Tuning an antibody against a DUF3303 protein

The starting design is an antibody Fv set against a DUF3303 domain-containing protein from the Rhizobium/Agrobacterium group. Its heavy chain (HC) lies along a target strand and a nearby helix, while its light chain (LC) reaches charged side chains alongside. Every structure and binding effect described here is computed, and none is measured.

Target: MPGTFATLYIFAFDLDDRDQAVQAFAPRVAASKAAAIEEARHLEGRHAGVVVWRREGDPVVGEEGEPEVVFSVGRVGDFA

Starting design: VH: QVQLQESGPGLVKPSETLSLTCTVSGGSMRNSKLSWIRQPPGKGLEWIGYIFGSGVTGYNPSLRSRVTISVDTSKNQFSLKLSSVTAADTAVYYCAREHFSFRSYPYGMDIWGQGTMVTVSS VL: DIQMTQSPSSLSASVGDRVTITCQASQDIRKNLNWYQQKPGKAPKLLIYDAKKLQTGVPSRFSGSGSGTDFTFTISSLQPEDIATYYCQQGYRSPTTFGLGTKVDIK

Backbone model:
Amino acid sequence: MPGTFATLYIFAFDLDDRDQAVQAFAPRVAASKAAAIEEARHLEGRHAGVVVWRREGDPVVGEEGEPEVVFSVGRVGDFA
Amino acid sequence: QVQLQESGPGLVKPSETLSLTCTVSGGSMRNSKLSWIRQPPGKGLEWIGYIFGSGVTGYNPSLRSRVTISVDTSKNQFSLKLSSVTAADTAVYYCAREHFSFRSYPYGMDIWGQGTMVTVSS
Amino acid sequence: DIQMTQSPSSLSASVGDRVTITCQASQDIRKNLNWYQQKPGKAPKLLIYDAKKLQTGVPSRFSGSGSGTDFTFTISSLQPEDIATYYCQQGYRSPTTFGLGTKVDIK
Repeated sequence: MPGTFATLYIFAFDLDDRDQAVQAFAPRVAASKAAAIEEARHLEGRHAGVVVWRREGDPVVGEEGEPEVVFSVGRVGDFA
Repeated sequence: QVQLQESGPGLVKPSETLSLTCTVSGGSMRNSKLSWIRQPPGKGLEWIGYIFGSGVTGYNPSLRSRVTISVDTSKNQFSLKLSSVTAADTAVYYCAREHFSFRSYPYGMDIWGQGTMVTVSS
Repeated sequence: DIQMTQSPSSLSASVGDRVTITCQASQDIRKNLNWYQQKPGKAPKLLIYDAKKLQTGVPSRFSGSGSGTDFTFTISSLQPEDIATYYCQQGYRSPTTFGLGTKVDIK
């Protein structure tokens, strides 16, 4: 679709030796909110934390604005 | 500054639906995880379910068949419906918030409403 | 469901005593463990989150420790205003669950 798109990102976090939550893998993109939540619930319990973001993007400019947190469980770290 | 307030009938007849509303003031429901928790008189706390401002819900399996939680972002409110109530559903009902942002760690349920007593009786 | 076993169910101690409450999870919950204080007729108040982090405005005599399945909550010097019931709560998996509470009284 031309125009703006909403992208769903799935993040998982594990704890490092200093007890800090760090990303377990590069963020995954989901086709829909339902798909993102299904994968996030599957990841729940396997990682220290899981979060799903929704972010609108523009094909020309890229992603803009703060993401909305759609779902979050456990320990979610900063993206330093 | 964020405050939560429960509202709804304090008396509900057996087999009917318990319906409560939690109003959020002094802030937004965006990026918030909002829960309903209940406490029978003299007993401990039981989590009922959550809703995110996005509308994503999760329910306690023990209550899932009878519970609906919904959000109305235009009114900054979320609601609890618990169907087919019995005396066992008599409790103080709380709404509570867990705040988080995409850059920070969730802080537990840091803001609670004052609670509202709901009695199930004829 | 993750069961939270809290001990003891009640205790009495003197002002100034060190009070220790334990909470055991039925499976590994990392550090996703919170502690709440509830006074009669009041809503619970968050004291400790992430097992050991003190919520803003909470006196330093309150502390928490542990990870995995075994957690401890301590009041280093019990004060009269600490008469309350204390609850642990895991936030690791749905459904989030609470311990049954520990009632703390003054002798």

Numbering runs sequentially along each chain. Binder residues carry HC or LC, and all others belong to the target. HC F52 and HC F100 cover the strand from V69 to S72, whose backbone hydrogen-bonds with HC N31 and HC S54. Salt bridges join LC K31 to D19 and LC D50 to R75.

Q: What do HC N31->I and LC D50->Q do?

A: The mutant is predicted to bind more weakly than the start. It has no reliable modelled placement, but isoleucine cannot repeat asparagine's hydrogen bond to the V69 backbone, and neutral glutamine cannot form a salt bridge with R75.

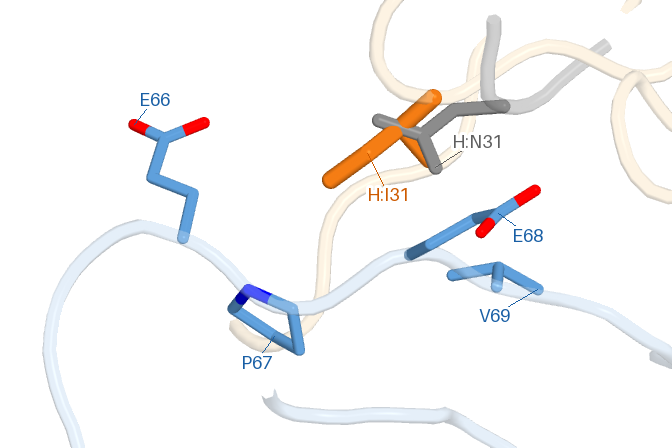
HC N31->I beside target E66 to V69, with the old side chain gray, the new one orange and target residues blue. These views use one predicted model apiece and draw its polar contacts as dashes; the text follows the consensus of the predictions, so the two can differ.

Q: How about HC R30->K with HC V56->F?

A: Predicted binding is weaker, so the start remains the current lead. The arginine bonds to the E66 backbone and the valine touches I37. Shorter reach or added bulk might interfere, though the mutant's position is uncertain.

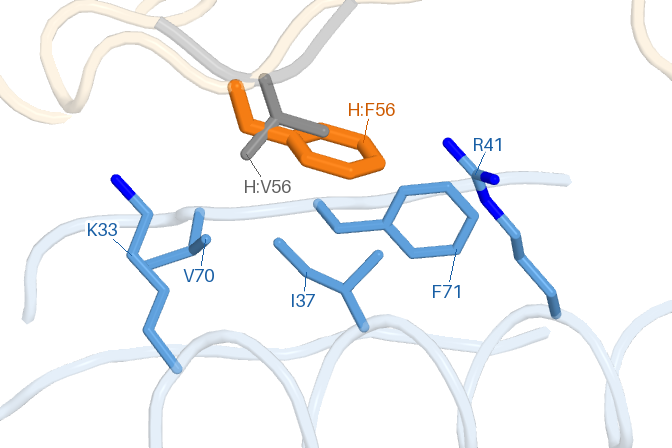
HC V56->F near target I37, R41 and V70.

Q: What follows from HC F52->L and HC F100->L?

A: This pair is also predicted to bind more weakly. Both rings rest on the V69 to S72 stretch, and trimming them together may leave it less covered, but no dependable structure confirms that.

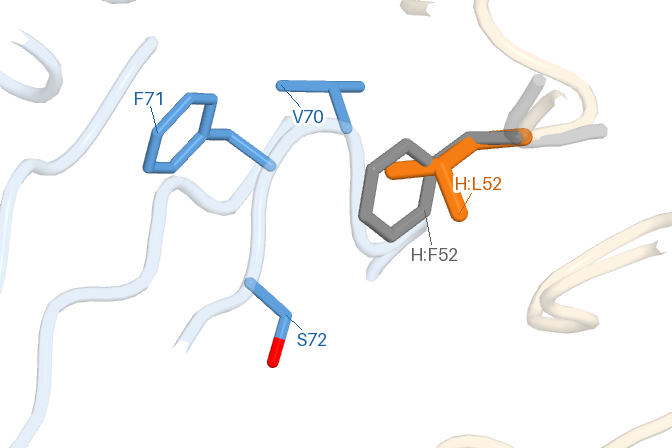
HC F52->L against target V70, F71 and S72.

Q: What if HC F100->L comes with LC G91->Y?

A: The mutant is predicted to bind more tightly and becomes the current lead. Leucine keeps the V69 contact but gives up S72. Where glycine only grazes the target, tyrosine lies against G74 and R75, plausibly filling empty space.

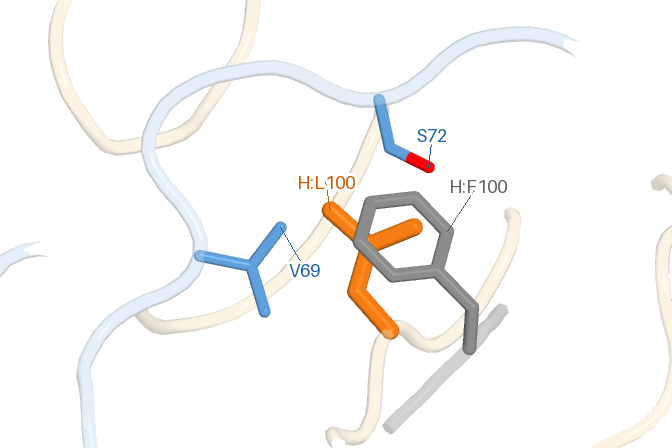
HC F100->L next to target V69 and S72.

Q: How do HC F52->L, HC S104->R and HC Y107->R fare?

A: Much weaker binding is predicted, and the swaps are dropped. In the current lead, the phenylalanine covers V70 to S72, the serine brushes D78, and the tyrosine touches V76 and bonds to its backbone. The mutant cannot be placed with confidence, leaving the cause open.

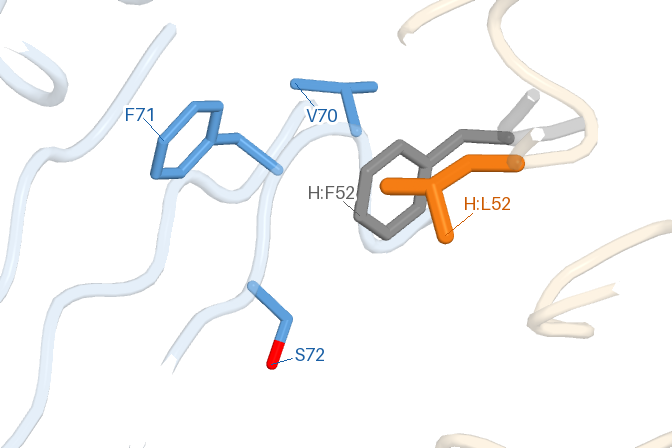
HC F52->L alongside target V70 to S72.

Q: And HC F102->S, HC R103->L and LC N32->R?

A: This mutant is predicted to bind far more weakly. Its placement is unresolved, but serine probably cannot replace a ring nestled among W53, E66, P67 and F79. The bond from LC N32 to the A48 backbone may go too, whereas HC R103 only skims D78.

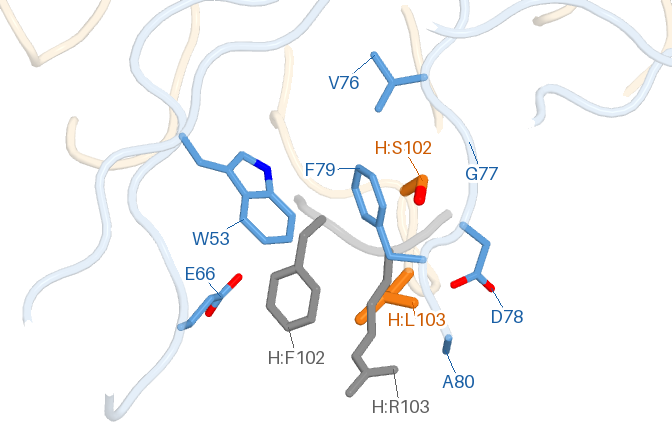
HC F102->S and HC R103->L, laid onto the earlier design's pose, near target W53, D78 and F79.

Q: What comes of HC Y107->R with LC P95->T?

A: The pair is predicted to bind far more tightly, and both swaps join the current lead. Arginine gives up tyrosine's hold on V76 without finding a steady partner, and threonine adds only a faint touch on E44. These contacts do not explain the gain.

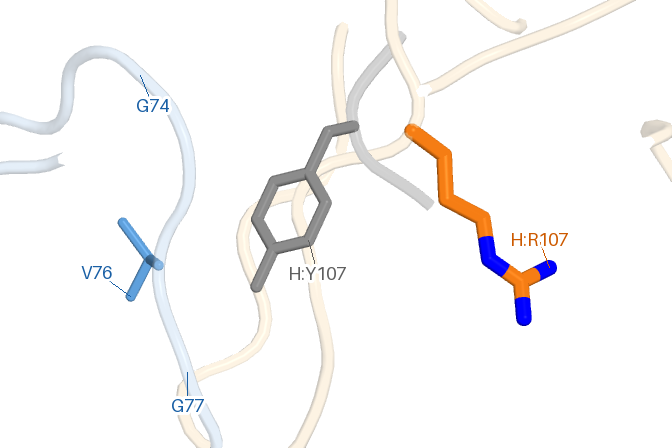
HC Y107->R near target G74, V76 and G77.

Q: What happens with HC F52->L, HC H99->D and HC F102->K?

A: Predicted binding tightens, and all three are kept. Leucine retains only F71, lysine trades the ring's broad contact for E66 alone, and HC position 99 stays off the target. Elsewhere, HC N31 and HC K33 gain hydrogen bonds to the backbones of P67 and S72, which may offset the lost packing.

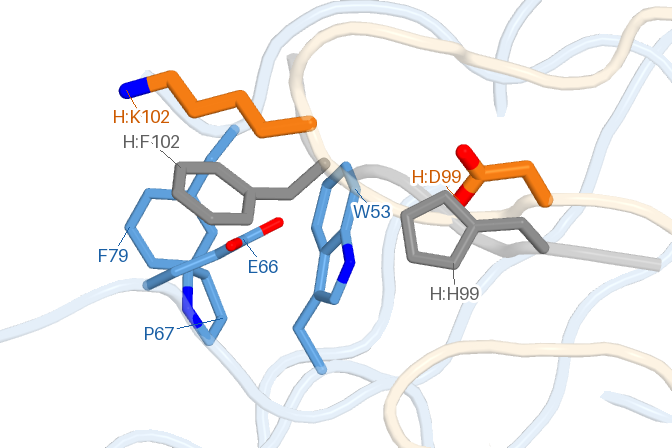
HC F102->K and HC H99->D with target W53, E66, P67 and F79.

Q: How about HC G58->S, HC K102->F and HC P106->I?

A: Predicted to bind more tightly, this mutant takes over as the current lead. The restored ring again meets W53, P67 and F79, a largely nonpolar patch that probably suits it better than lysine. Nearby, HC R103 gains a salt bridge to E66 and HC Y105 a hydrogen bond to D78. The serine and isoleucine make no lasting contact but could act indirectly.

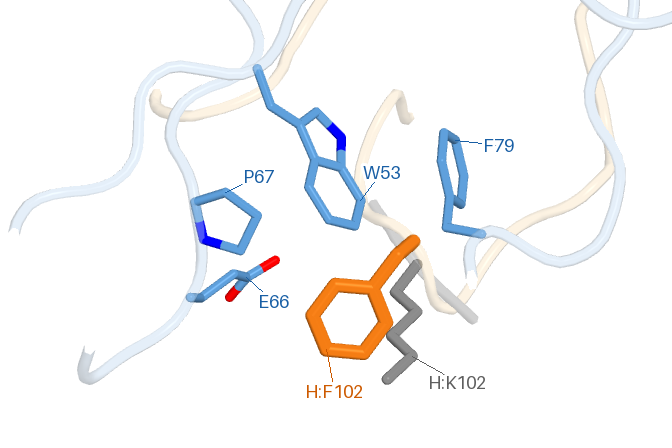
HC K102->F among target W53, E66, P67 and F79.

Q: What do HC S54->T, HC F102->M and LC R93->P bring?

A: They bring much weaker predicted binding and are discarded. Threonine touches E68 instead of bonding to the V70 backbone, methionine misses P67 and F79, and the HC R103 salt bridge disappears. Proline still meets E44 and G45, but LC hydrogen bonds to R46 and G74 are lost.

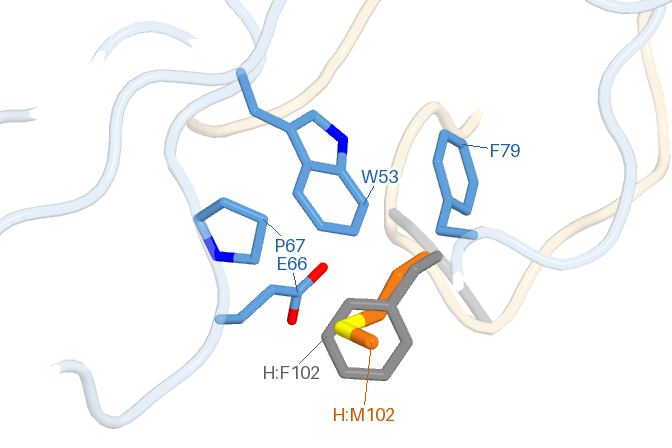
HC F102->M with target W53, E66, P67 and F79.

Q: Where do LC Y91->F and LC R93->S leave the design?

A: It is predicted to bind about as tightly, so the current lead stands. Phenylalanine preserves the contacts with G74 and R75, suggesting that tyrosine's hydroxyl is dispensable. Serine loses most of arginine's contact with E44 and G45, at little apparent cost.

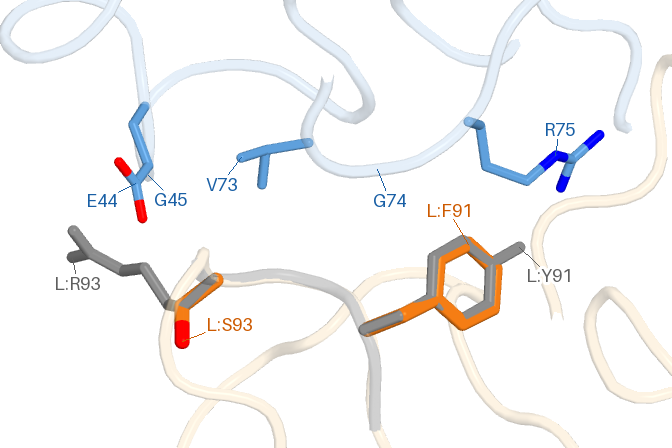
LC Y91->F and LC R93->S beside target E44, G45, G74 and R75.

Q: What about HC R30->S, LC N32->S and LC S94->T?

A: The trio is predicted to bind far more weakly. The serines, probably too short, lose hydrogen bonds to the E66 and A48 backbones. Threonine gains contact with F71 and V73 but forfeits the side-chain bond to E44.

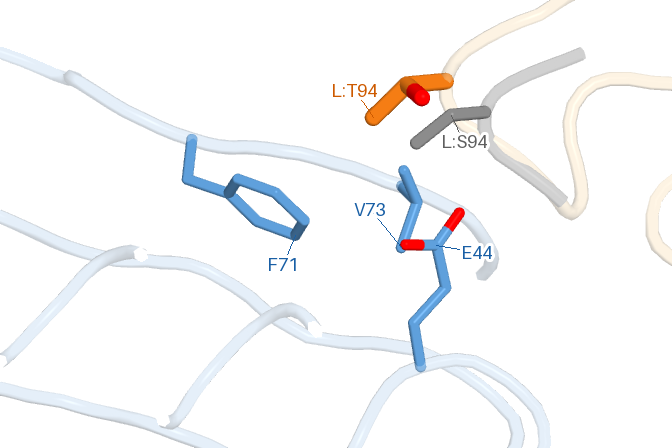
LC S94->T near target E44, F71 and V73.

Q: How does the design respond to HC Y50->W and HC L100->D?

A: Predicted binding becomes far weaker. The antibody adopts a different pose, with tryptophan near V22 and Q23 and aspartate against F25 and R28. A charge may be unwelcome where leucine covers V69 and S72, or the larger ring may not fit.

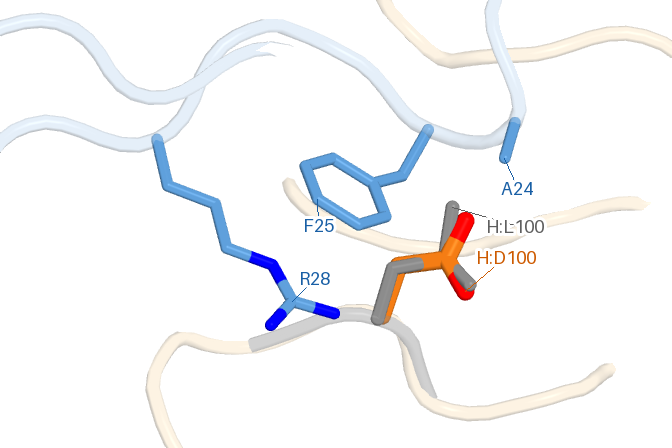
HC L100->D near target A24, F25 and R28, with the old binder laid onto the new pose.

Q: What is the effect of LC Y92->P and LC R93->H?

A: The mutant is predicted to bind much more weakly. Proline loses tyrosine's hydrogen bond and close fit to G45, and may also constrain the loop. Histidine keeps G45 but no longer reaches E44.

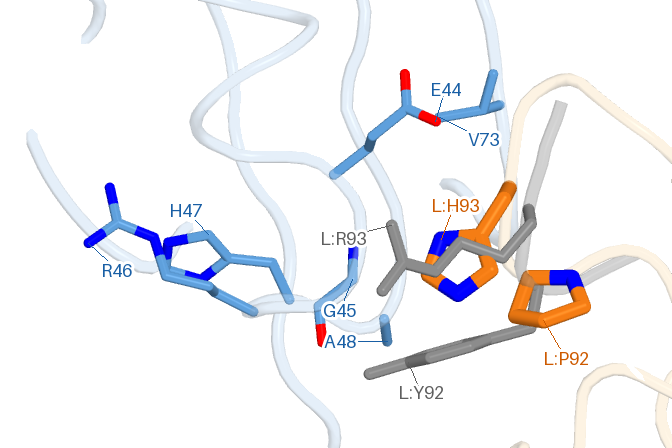
LC Y92->P and LC R93->H along target E44 to A48.

Q: And HC V56->S with HC L100->G?

A: Far weaker binding is predicted, so neither is kept. Serine bonds to the V70 backbone where valine lay against that residue, but HC S54 loses its own bond there. Glycine leaves V69 and S72 largely uncovered at that spot and may loosen the loop, where HC R103 loses its salt bridge.

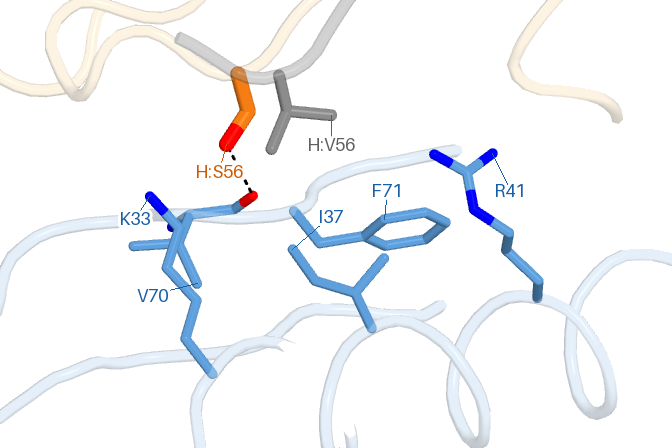
HC V56->S near target I37, V70 and F71.

The best design overall carries HC F52->L, G58->S, H99->D, F100->L, P106->I and Y107->R on the heavy chain, plus LC G91->Y and LC P95->T. It is predicted to bind far more tightly than the start, with a confidently modelled interface.

Final design: VH: QVQLQESGPGLVKPSETLSLTCTVSGGSMRNSKLSWIRQPPGKGLEWIGYILGSGVTSYNPSLRSRVTISVDTSKNQFSLKLSSVTAADTAVYYCAREDLSFRSYIRGMDIWGQGTMVTVSS VL: DIQMTQSPSSLSASVGDRVTITCQASQDIRKNLNWYQQKPGKAPKLLIYDAKKLQTGVPSRFSGSGSGTDFTFTISSLQPEDIATYYCQQYYRSTTTFGLGTKVDIK

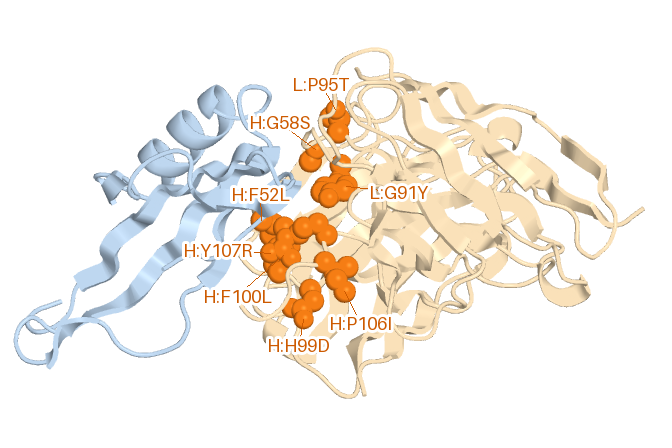
The whole final complex, with the target pale blue, the binder pale orange and side chains that differ from the start as orange spheres.

What does this target want? Since the swaps come in groups, single-position lessons are inferences. The predictions favor a nonpolar side chain at HC 100 over V69, phenylalanine at HC 102 against W53 and F79, and an aromatic ring at LC 91 beside G74 and R75. They also favor polar partners for the target's exposed backbone, as at HC R30, HC N31, HC S54, LC N32 and LC Y92, and opposite charges facing D19, E66 and R75. They disfavor combinations that strip those hydrogen bonds, put aspartate or glycine at HC 100, or bring proline into LC 92 or LC 93.